Scientist: The target is a type 1 fimbrial protein from Morganellaceae, and the binder is a nanobody.

The target sequence is: MKDFTIKLIDCPVDTTVAVRFGGTRDASDRDILAIDQVSGGATNVGIALFEKDAVSQIKLYDDSQDVQITGTEINLDYVARYKATDAATPGPANGSAVYSIQYK

The starting nanobody is: QVQLQESGGGLVQAGGSLRLSCAASGTLDNIIEIGWYRQAPGKEREFVATINVGGRTTYADSVKGRFTISRDNAKNTVYLQMNSLKPEDTAVYYCAVLRLDDTDLEVGRYYWGQGTQVTVSS

Structure prediction before any mutation:
């Protein structure tokens, strides 16, 4: 489990936004990120994304919970967890995502 | 790092059309989205439309069906086609880019243009 924060600077104040995460989908669970396929890498594991509570999953290409931008800078807090999709094997388990802002 | 120049604003009769352009220059890698915002006198700036790096578009409810955002990647230019204009669309229109920081990809920064005036007369 790893906390991460997206910081936005010079924001449009009084705008309501949500975050949508995208990237390569795991072959077995299309709601989570695939890890990079490298020699010696972990198998049968992907990266699931969550709200700050670490319980409410944000599926790939779905919106996160809404956040109102109240200042010119804002922190958007999330959690990444590894998720086994079958009998997982150890090894490097890096992945990447892109995000986009959804305006309401 | 990113410079934005809007153009295409002006005075138009209600029911008319305008096409705004936003030419981007400078450091253009790591851009997540480009969008249009507007601010009418005495009101707060509001979202109008965005297009992300994958081509997905999003519109404010007040402009859906009338405005279309598009891009020309070869020219690093984003357009806003505004049809069926109403006096309520009168505002300064701003182009903005959300770009990831070169040294911390968890930081996004908005870069804003100077704005272009759109005036719709009845």
């Amino acid at each position: 489990m790893k906390d991460f924060t997206i910081k936005l600077i010079d924001c449009p104040v009084d705008t309501t936004v949500a975050v949508r995460f995208g990237g390569t989908r795991d072959a077995s669970d299309r709601d989570i990120l695939a890890i990079d396929q490298v020699s010696g890498g972990a198998t049968n594991v992907g990266i699931a994304l969550f709200e700050k509570d670490a319980v409410s999953q944000i599926k790939l290409y779905d919106d996160s919970q809404d956040v109102q931008i109240t200042g010119t800078e804002i922190n958007l807090d999330y959690v990444a967890r590894y998720k086994a999709t079958d009998a997982a094997t150890p090894g490097p388990a890096n992945g990447s995502a892109v995000y986009s802002i959804q305006y309401k | 790092q990113v410079q934005l120049q809007e153009s295409g604003g002006g005075l138009v009769q209600a029911g008319g059309s305008l096409r705004l352009s936003c030419a981007a220059s400078g450091t253009l890698d790591n851009i997540i989205e480009i969008g249009w915002y507007r601010q009418a006198p005495g009101k707060e700036r509001e979202f109008v439309a965005t297009i992300n790096v994958g081509g997905r578009t999003t519109y404010a409810d007040s402009v859906k069906g009338r405005f279309t955002i598009s891009r020309d990647n070869a020219k690093n230019t984003v357009y806003l086609q505004m049809n069926s204009l109403k006096p309520e669309d009168t505002a300064v229109y701003y182009c903005a880019v959300l770009r990831l920081d070169d040294t911390d990809l968890e930081v996004g920064r908005y870069y804003w243009g100077q704005g272009t005036q759109v005036t719709v007369s009845s």

Which site are we looking at?

Colleague: The target's strands and loops from Phe4 to Thr15 and from Tyr99 to Lys104. Numbering runs sequentially along each chain, without an antibody scheme. All structures and binding outcomes here are computed predictions, not measurements.

Scientist: Each round mutates the reference, the best nanobody so far. Take Ile32 to His with Tyr110 to Val: does predicted binding drop?

Colleague: Yes, it drops. Neither the start nor this CDR1 and CDR3 variant can be placed reliably on the target, so contacts cannot say why.

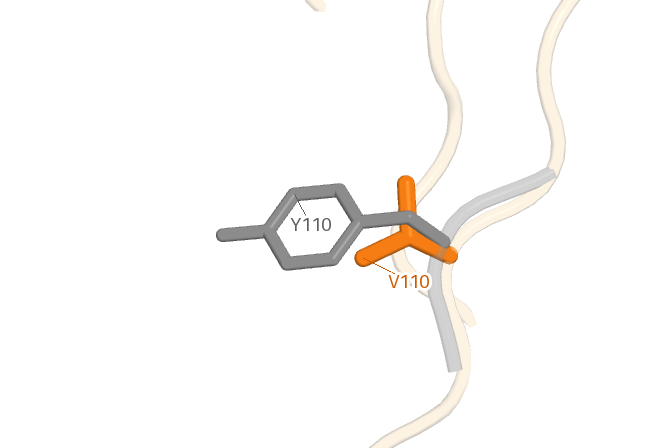
Tyr110 to Val, with the old binder overlaid on the new pose: old side chains are gray, new ones orange and target residues blue, though none is near enough to draw here. These views use one predicted model apiece and draw its polar contacts as dashes; the text follows the consensus of the predictions, so the two can differ.

Scientist: Is binding preserved with Gly108 to Pro, in CDR3?

Colleague: No, it's predicted to fall. Proline restricts the backbone and removes an amide hydrogen, which might matter, but the pose remains uncertain.

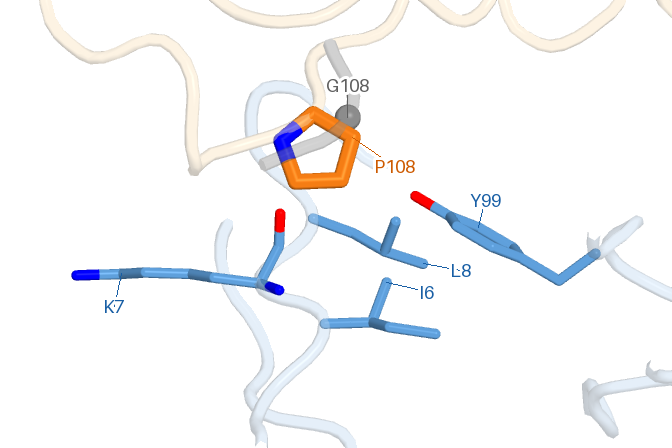
Gly108 to Pro, with target Ile6, Lys7, Leu8 and Tyr99.

Scientist: Does Glu33 to Phe with Arg56 to His raise, lower or preserve binding?

Colleague: It lowers predicted binding. Without a dependable pose, I can't explain that or separate the CDR1 mutation from the CDR2 one.

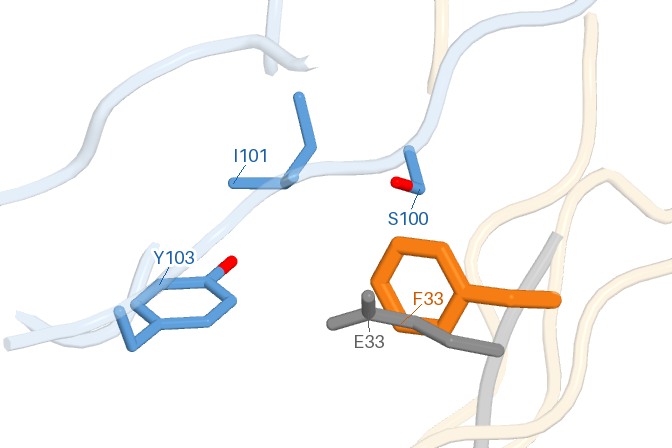
Glu33 to Phe, with target Ser100, Ile101 and Tyr103.

Scientist: Judge Leu98 to Ala, in CDR3: does binding drop?

Colleague: Yes, in the prediction. Losing hydrophobic bulk may be the cost, though there are no trustworthy contacts to check.

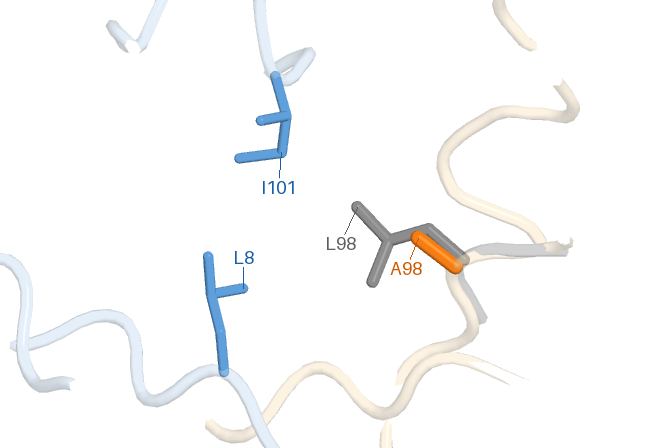
Leu98 to Ala, with target Leu8 and Ile101.

Scientist: Is it preserved with Leu98 to Thr?

Colleague: No, computed binding is reduced. The pose is still unsettled, but both replacements are smaller and less hydrophobic than leucine.

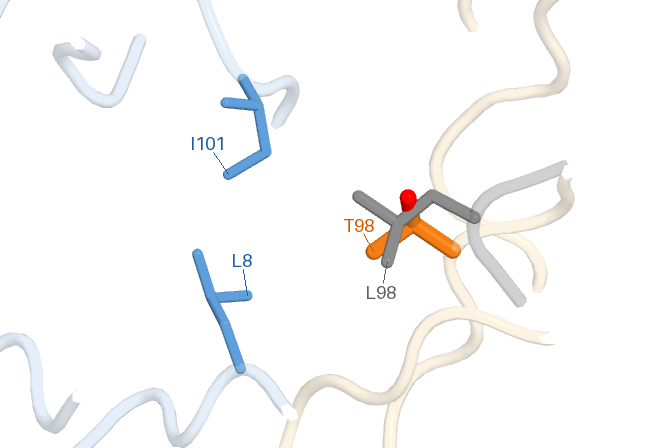
Leu98 to Thr, with target Leu8 and Ile101.

Scientist: Which way does Ile32 to Val move binding?

Colleague: It's predicted to stay about level. The model now places Val32 against target Ser100, but the start remains the reference.

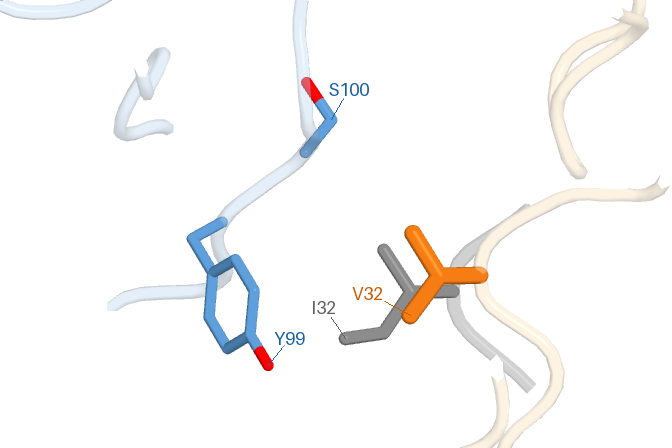
Ile32 to Val, with target Tyr99 and Ser100.

Scientist: Does binding drop with Ile32 to Leu and Thr58 to Asn?

Colleague: No, predicted binding climbs, and this becomes the reference. Where the start had no clear placement, Leu32 rests on target Tyr99, and Asn58 in CDR2 grazes target Tyr103. Leucine suits an aromatic neighbour, but either mutation could be responsible.

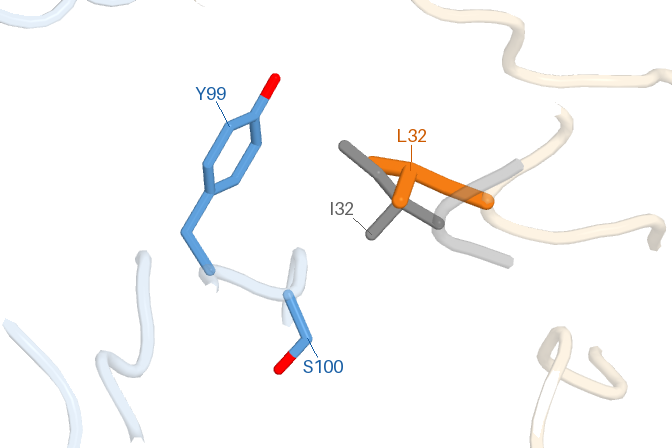
Ile32 to Leu, with target Tyr99 and Ser100.

Scientist: Is binding preserved with Asn58 to Gly and Tyr110 to Trp?

Colleague: No, it's predicted to weaken, and the pose becomes unreliable. In the reference, Tyr110 lies against target Leu8, Asp10, Cys11 and Pro12, and hydrogen-bonds to target Tyr103 and the Ile9 backbone. Tryptophan may be too large there, though glycine could also loosen CDR2.

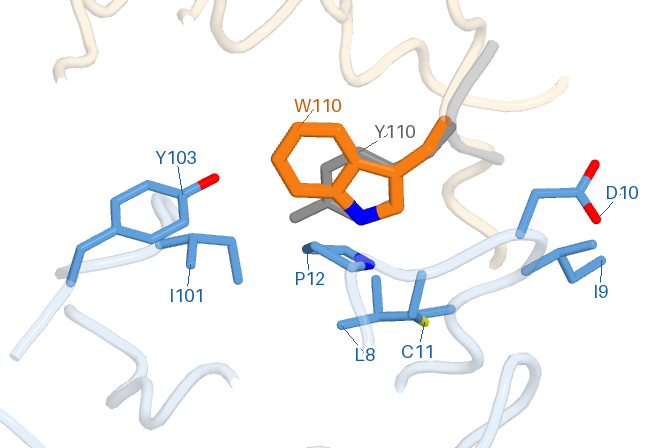
Tyr110 to Trp, with target Leu8 through Pro12, Ile101 and Tyr103.

Scientist: Does Leu98 to Val with Gly108 to Leu raise, lower or preserve it?

Colleague: It preserves predicted binding, so the reference stands. Val98, like the leucine, makes only glancing contact. Leu108 keeps glycine's backbone hydrogen bonds with target Lys7 and Ile9 and adds packing against target Ile6, Leu8, Tyr99 and Ile101. Losses may offset that: binder Leu32 and Leu100 leave target Tyr99, and binder Arg109 loses its salt bridge to target Asp10.

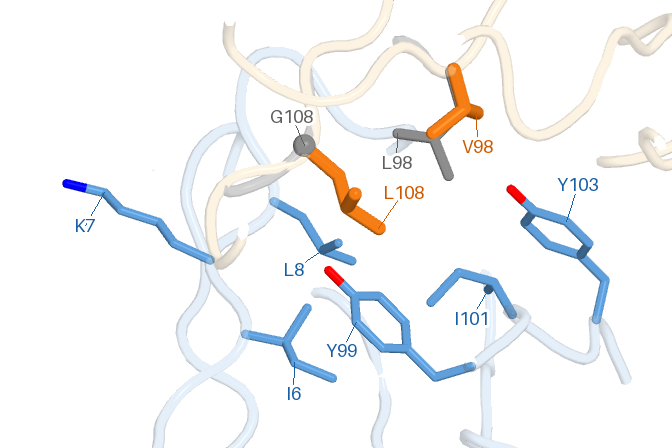
Gly108 to Leu and Leu98 to Val, with target Ile6 through Leu8, Tyr99, Ile101 and Tyr103.

Scientist: Judge Glu106 to Leu, in CDR3: does binding drop?

Colleague: No, predicted binding climbs sharply, giving a new reference. Glutamate offered only a backbone hydrogen bond with target Lys7. Leucine keeps it and also covers target Phe4 and Ile6, a hydrophobic patch that probably suits it better than a charge. Binder Leu105 gains a backbone hydrogen bond to target Tyr99, while binder Tyr37 loses its bond to target Tyr103.

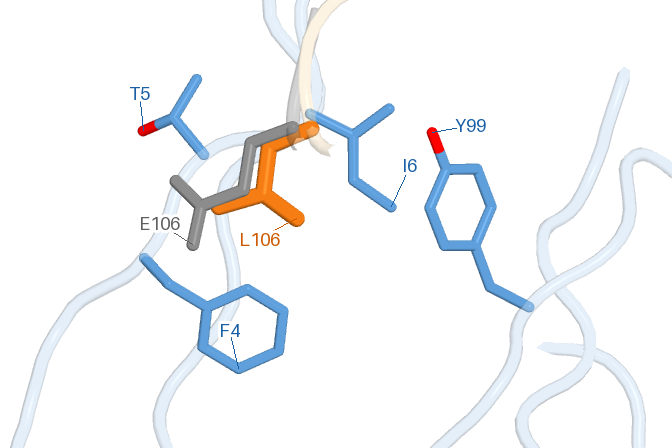
Glu106 to Leu, with target Phe4, Thr5, Ile6 and Tyr99.

Scientist: Is binding preserved with Glu33 to Asp and Arg56 to Gly?

Colleague: Preserved and greatly improved in the prediction, so both carry forward. Asp33 packs against and hydrogen-bonds to target Tyr103, as glutamate did. Arg56 sat near target Arg20, whereas Gly56 makes no lasting contact, plausibly relieving repulsion. Binder Asn58 now packs against target Tyr103 and bonds to its backbone, and framework Phe47 reaches target Lys104. Neither mutation can take sole credit.

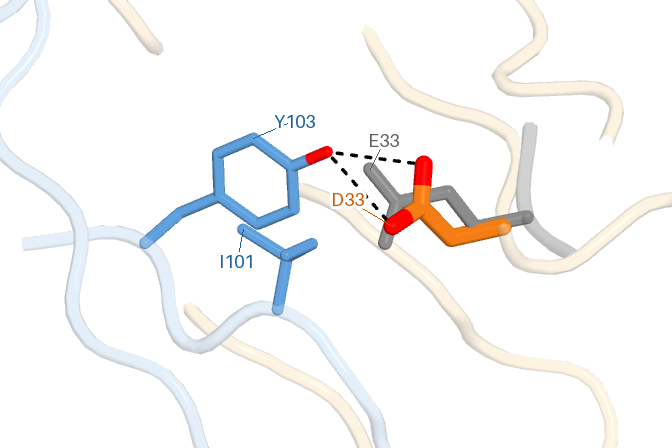
Glu33 to Asp, with target Ile101 and Tyr103.

Scientist: Does Leu98 to Ile raise, lower or preserve binding?

Colleague: It preserves modelled binding and isn't adopted. Packing against target Leu8 fades to a light touch, and binder Leu100 leaves target Tyr99, apparently at little cost.

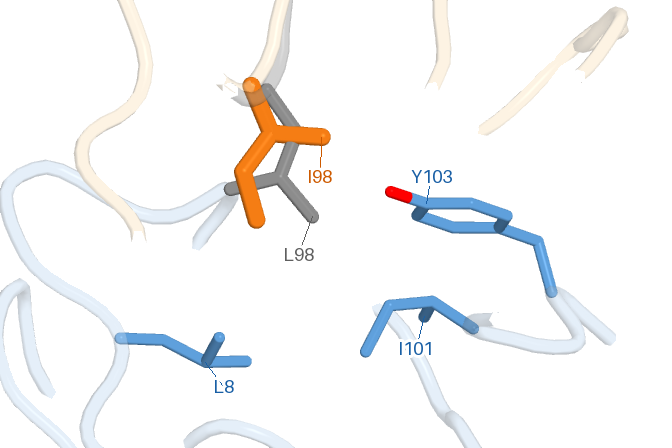
Leu98 to Ile, with target Leu8, Ile101 and Tyr103.

Scientist: Does binding drop with Tyr110 to Asn?

Colleague: Yes, the predicted drop is large. Asparagine keeps the hydrogen bonds with target Ile9 and Tyr103, but loses the ring's packing against target Leu8, Asp10, Cys11 and Pro12. Binder Asp33 also loses its hydrogen bond to target Tyr103. This single mutation suggests that polar contacts cannot replace the ring.

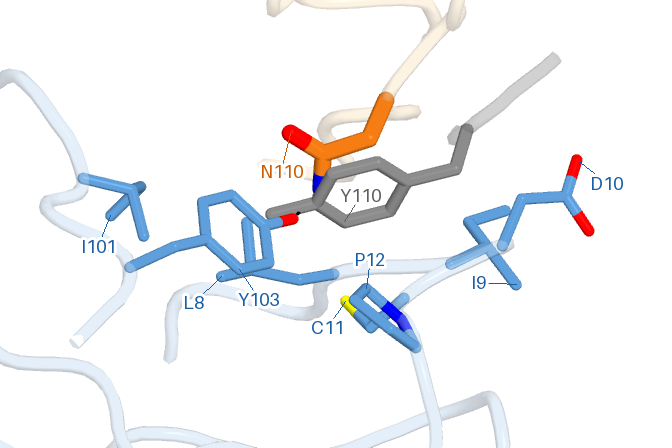
Tyr110 to Asn, with target Leu8 through Pro12, Ile101 and Tyr103.

Scientist: Is binding preserved with Asp33 to Phe and Leu106 to Val?

Colleague: No, computed binding falls steeply, and no reliable pose remains. Phenylalanine cannot make aspartate's hydrogen bond to target Tyr103, and valine may fall short of target Phe4. Both rounds containing Phe33 fare worse, but neither isolates it.

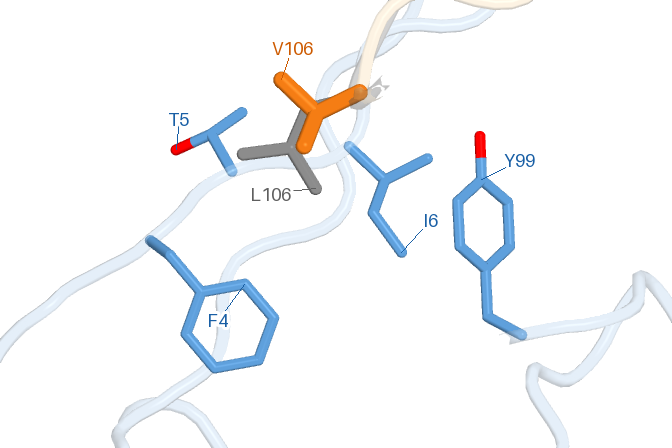
Leu106 to Val, with target Phe4, Thr5, Ile6 and Tyr99.

Scientist: What does Thr50 to Ile with Leu105 to Arg do to binding?

Colleague: It's predicted to hold, leaving the reference unchanged. Either residue at CDR2 position 50 lies against target Tyr103. Position 105 bonds to target Tyr99 through its backbone, which may explain why arginine also serves.

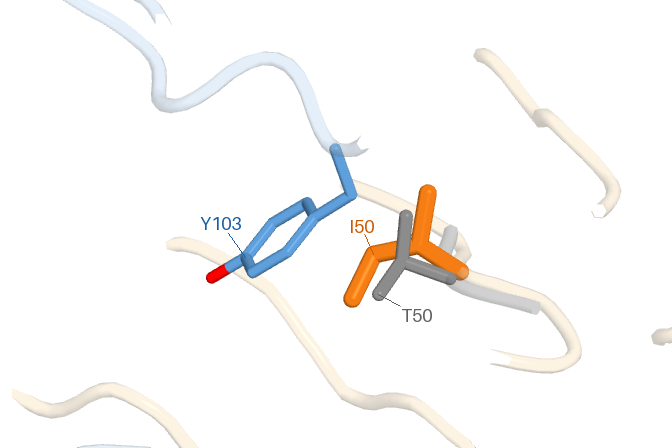
Thr50 to Ile, with target Tyr103.

Scientist: Judge Leu106 to Pro: does binding drop?

Colleague: Yes, predicted binding drops. Proline keeps the contact with target Ile6 and the backbone bond with target Lys7, but misses target Phe4. Binder Leu105 also loses its bond to target Tyr99, so both reach and backbone shape may matter.

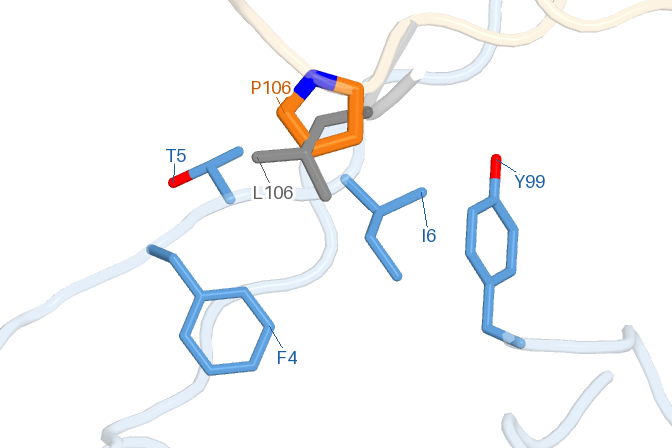
Leu106 to Pro, with target Phe4, Thr5, Ile6 and Tyr99.

Scientist: Is binding preserved with Leu32 to Arg and Tyr110 to Phe?

Colleague: No, it's reduced in the model. Arg32 trades packing against target Tyr99 for a hydrogen bond to that residue's backbone. Phe110 keeps the ring contacts but, lacking the hydroxyl, loses the bond to target Tyr103. Either change could account for it.

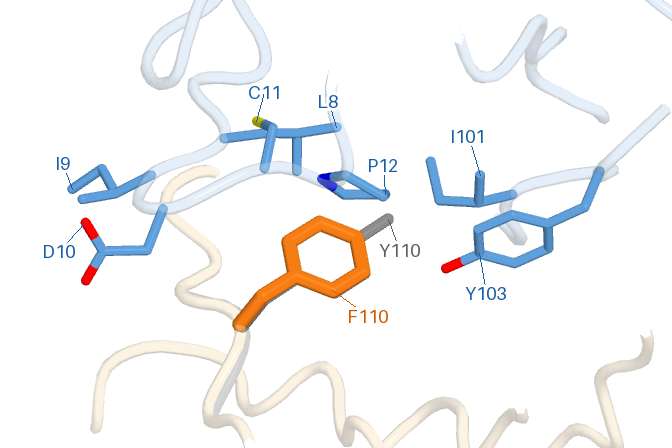
Tyr110 to Phe, with target Leu8 through Pro12, Ile101 and Tyr103.

Scientist: Does Thr50 to Asn with Arg109 to Ile raise, lower or preserve binding?

Colleague: It preserves predicted binding, and the reference stays. Asn50 still meets target Tyr103. Ile109 keeps arginine's packing against target Ile9 without the salt bridge to target Asp10, so that bridge seems dispensable in this pairing.

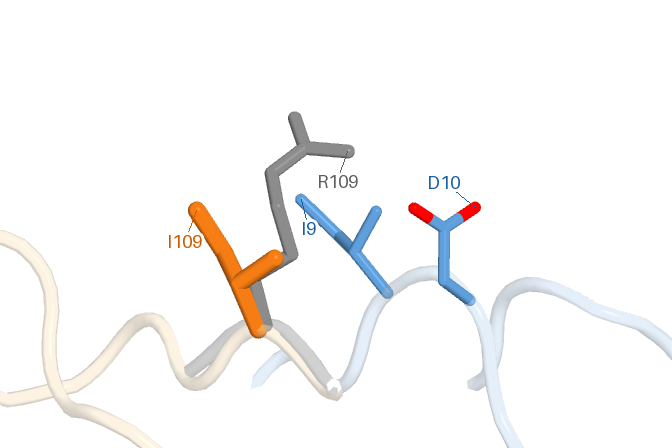
Arg109 to Ile, with target Ile9 and Asp10.

Scientist: Which design is best overall?

Colleague: The one carrying Ile32 to Leu, Glu33 to Asp, Arg56 to Gly, Thr58 to Asn and Glu106 to Leu. It is predicted to bind far better than the start, with a confidently modelled interface.

Its sequence is: QVQLQESGGGLVQAGGSLRLSCAASGTLDNILDIGWYRQAPGKEREFVATINVGGGTNYADSVKGRFTISRDNAKNTVYLQMNSLKPEDTAVYYCAVLRLDDTDLLVGRYYWGQGTQVTVSS

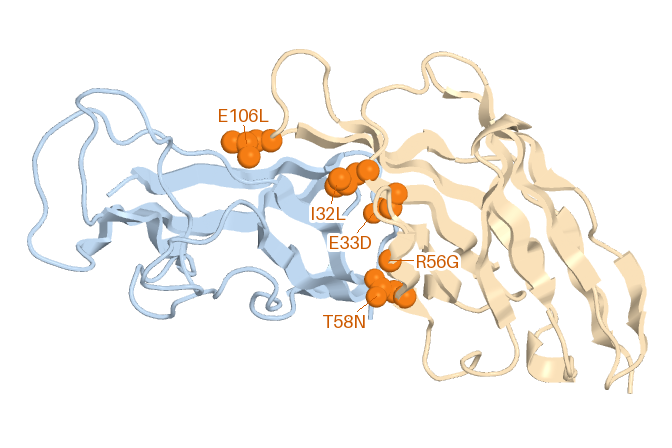
The whole final complex, target pale blue and binder pale orange, with side chains that differ from the start as orange spheres.

Scientist: So what does this target want from a binder?

Colleague: The predictions favor a CDR3 that pairs with the target strand at Lys7 and Ile9, through the backbone of binder positions 106, 108 and 110. They favor leucine at 106, hydrophobic and long enough to cover target Phe4 and Ile6, and tyrosine at 110, to pack from target Leu8 to Pro12 and hydrogen-bond to target Tyr103.

Around that core, on evidence from paired mutations, they favor Leu32 against target Tyr99, the short polar Asp33 and Asn58 at target Tyr103, and no positive charge at 56 near target Arg20. Binder positions 50, 105 and 109 appear more tolerant.

They disfavor proline at 106 or 108, alanine or threonine in place of a larger hydrophobic residue at 98, and especially trading the ring at 110 for asparagine. Phe33 and Trp110 in the binder are also suspect, though neither appears on its own.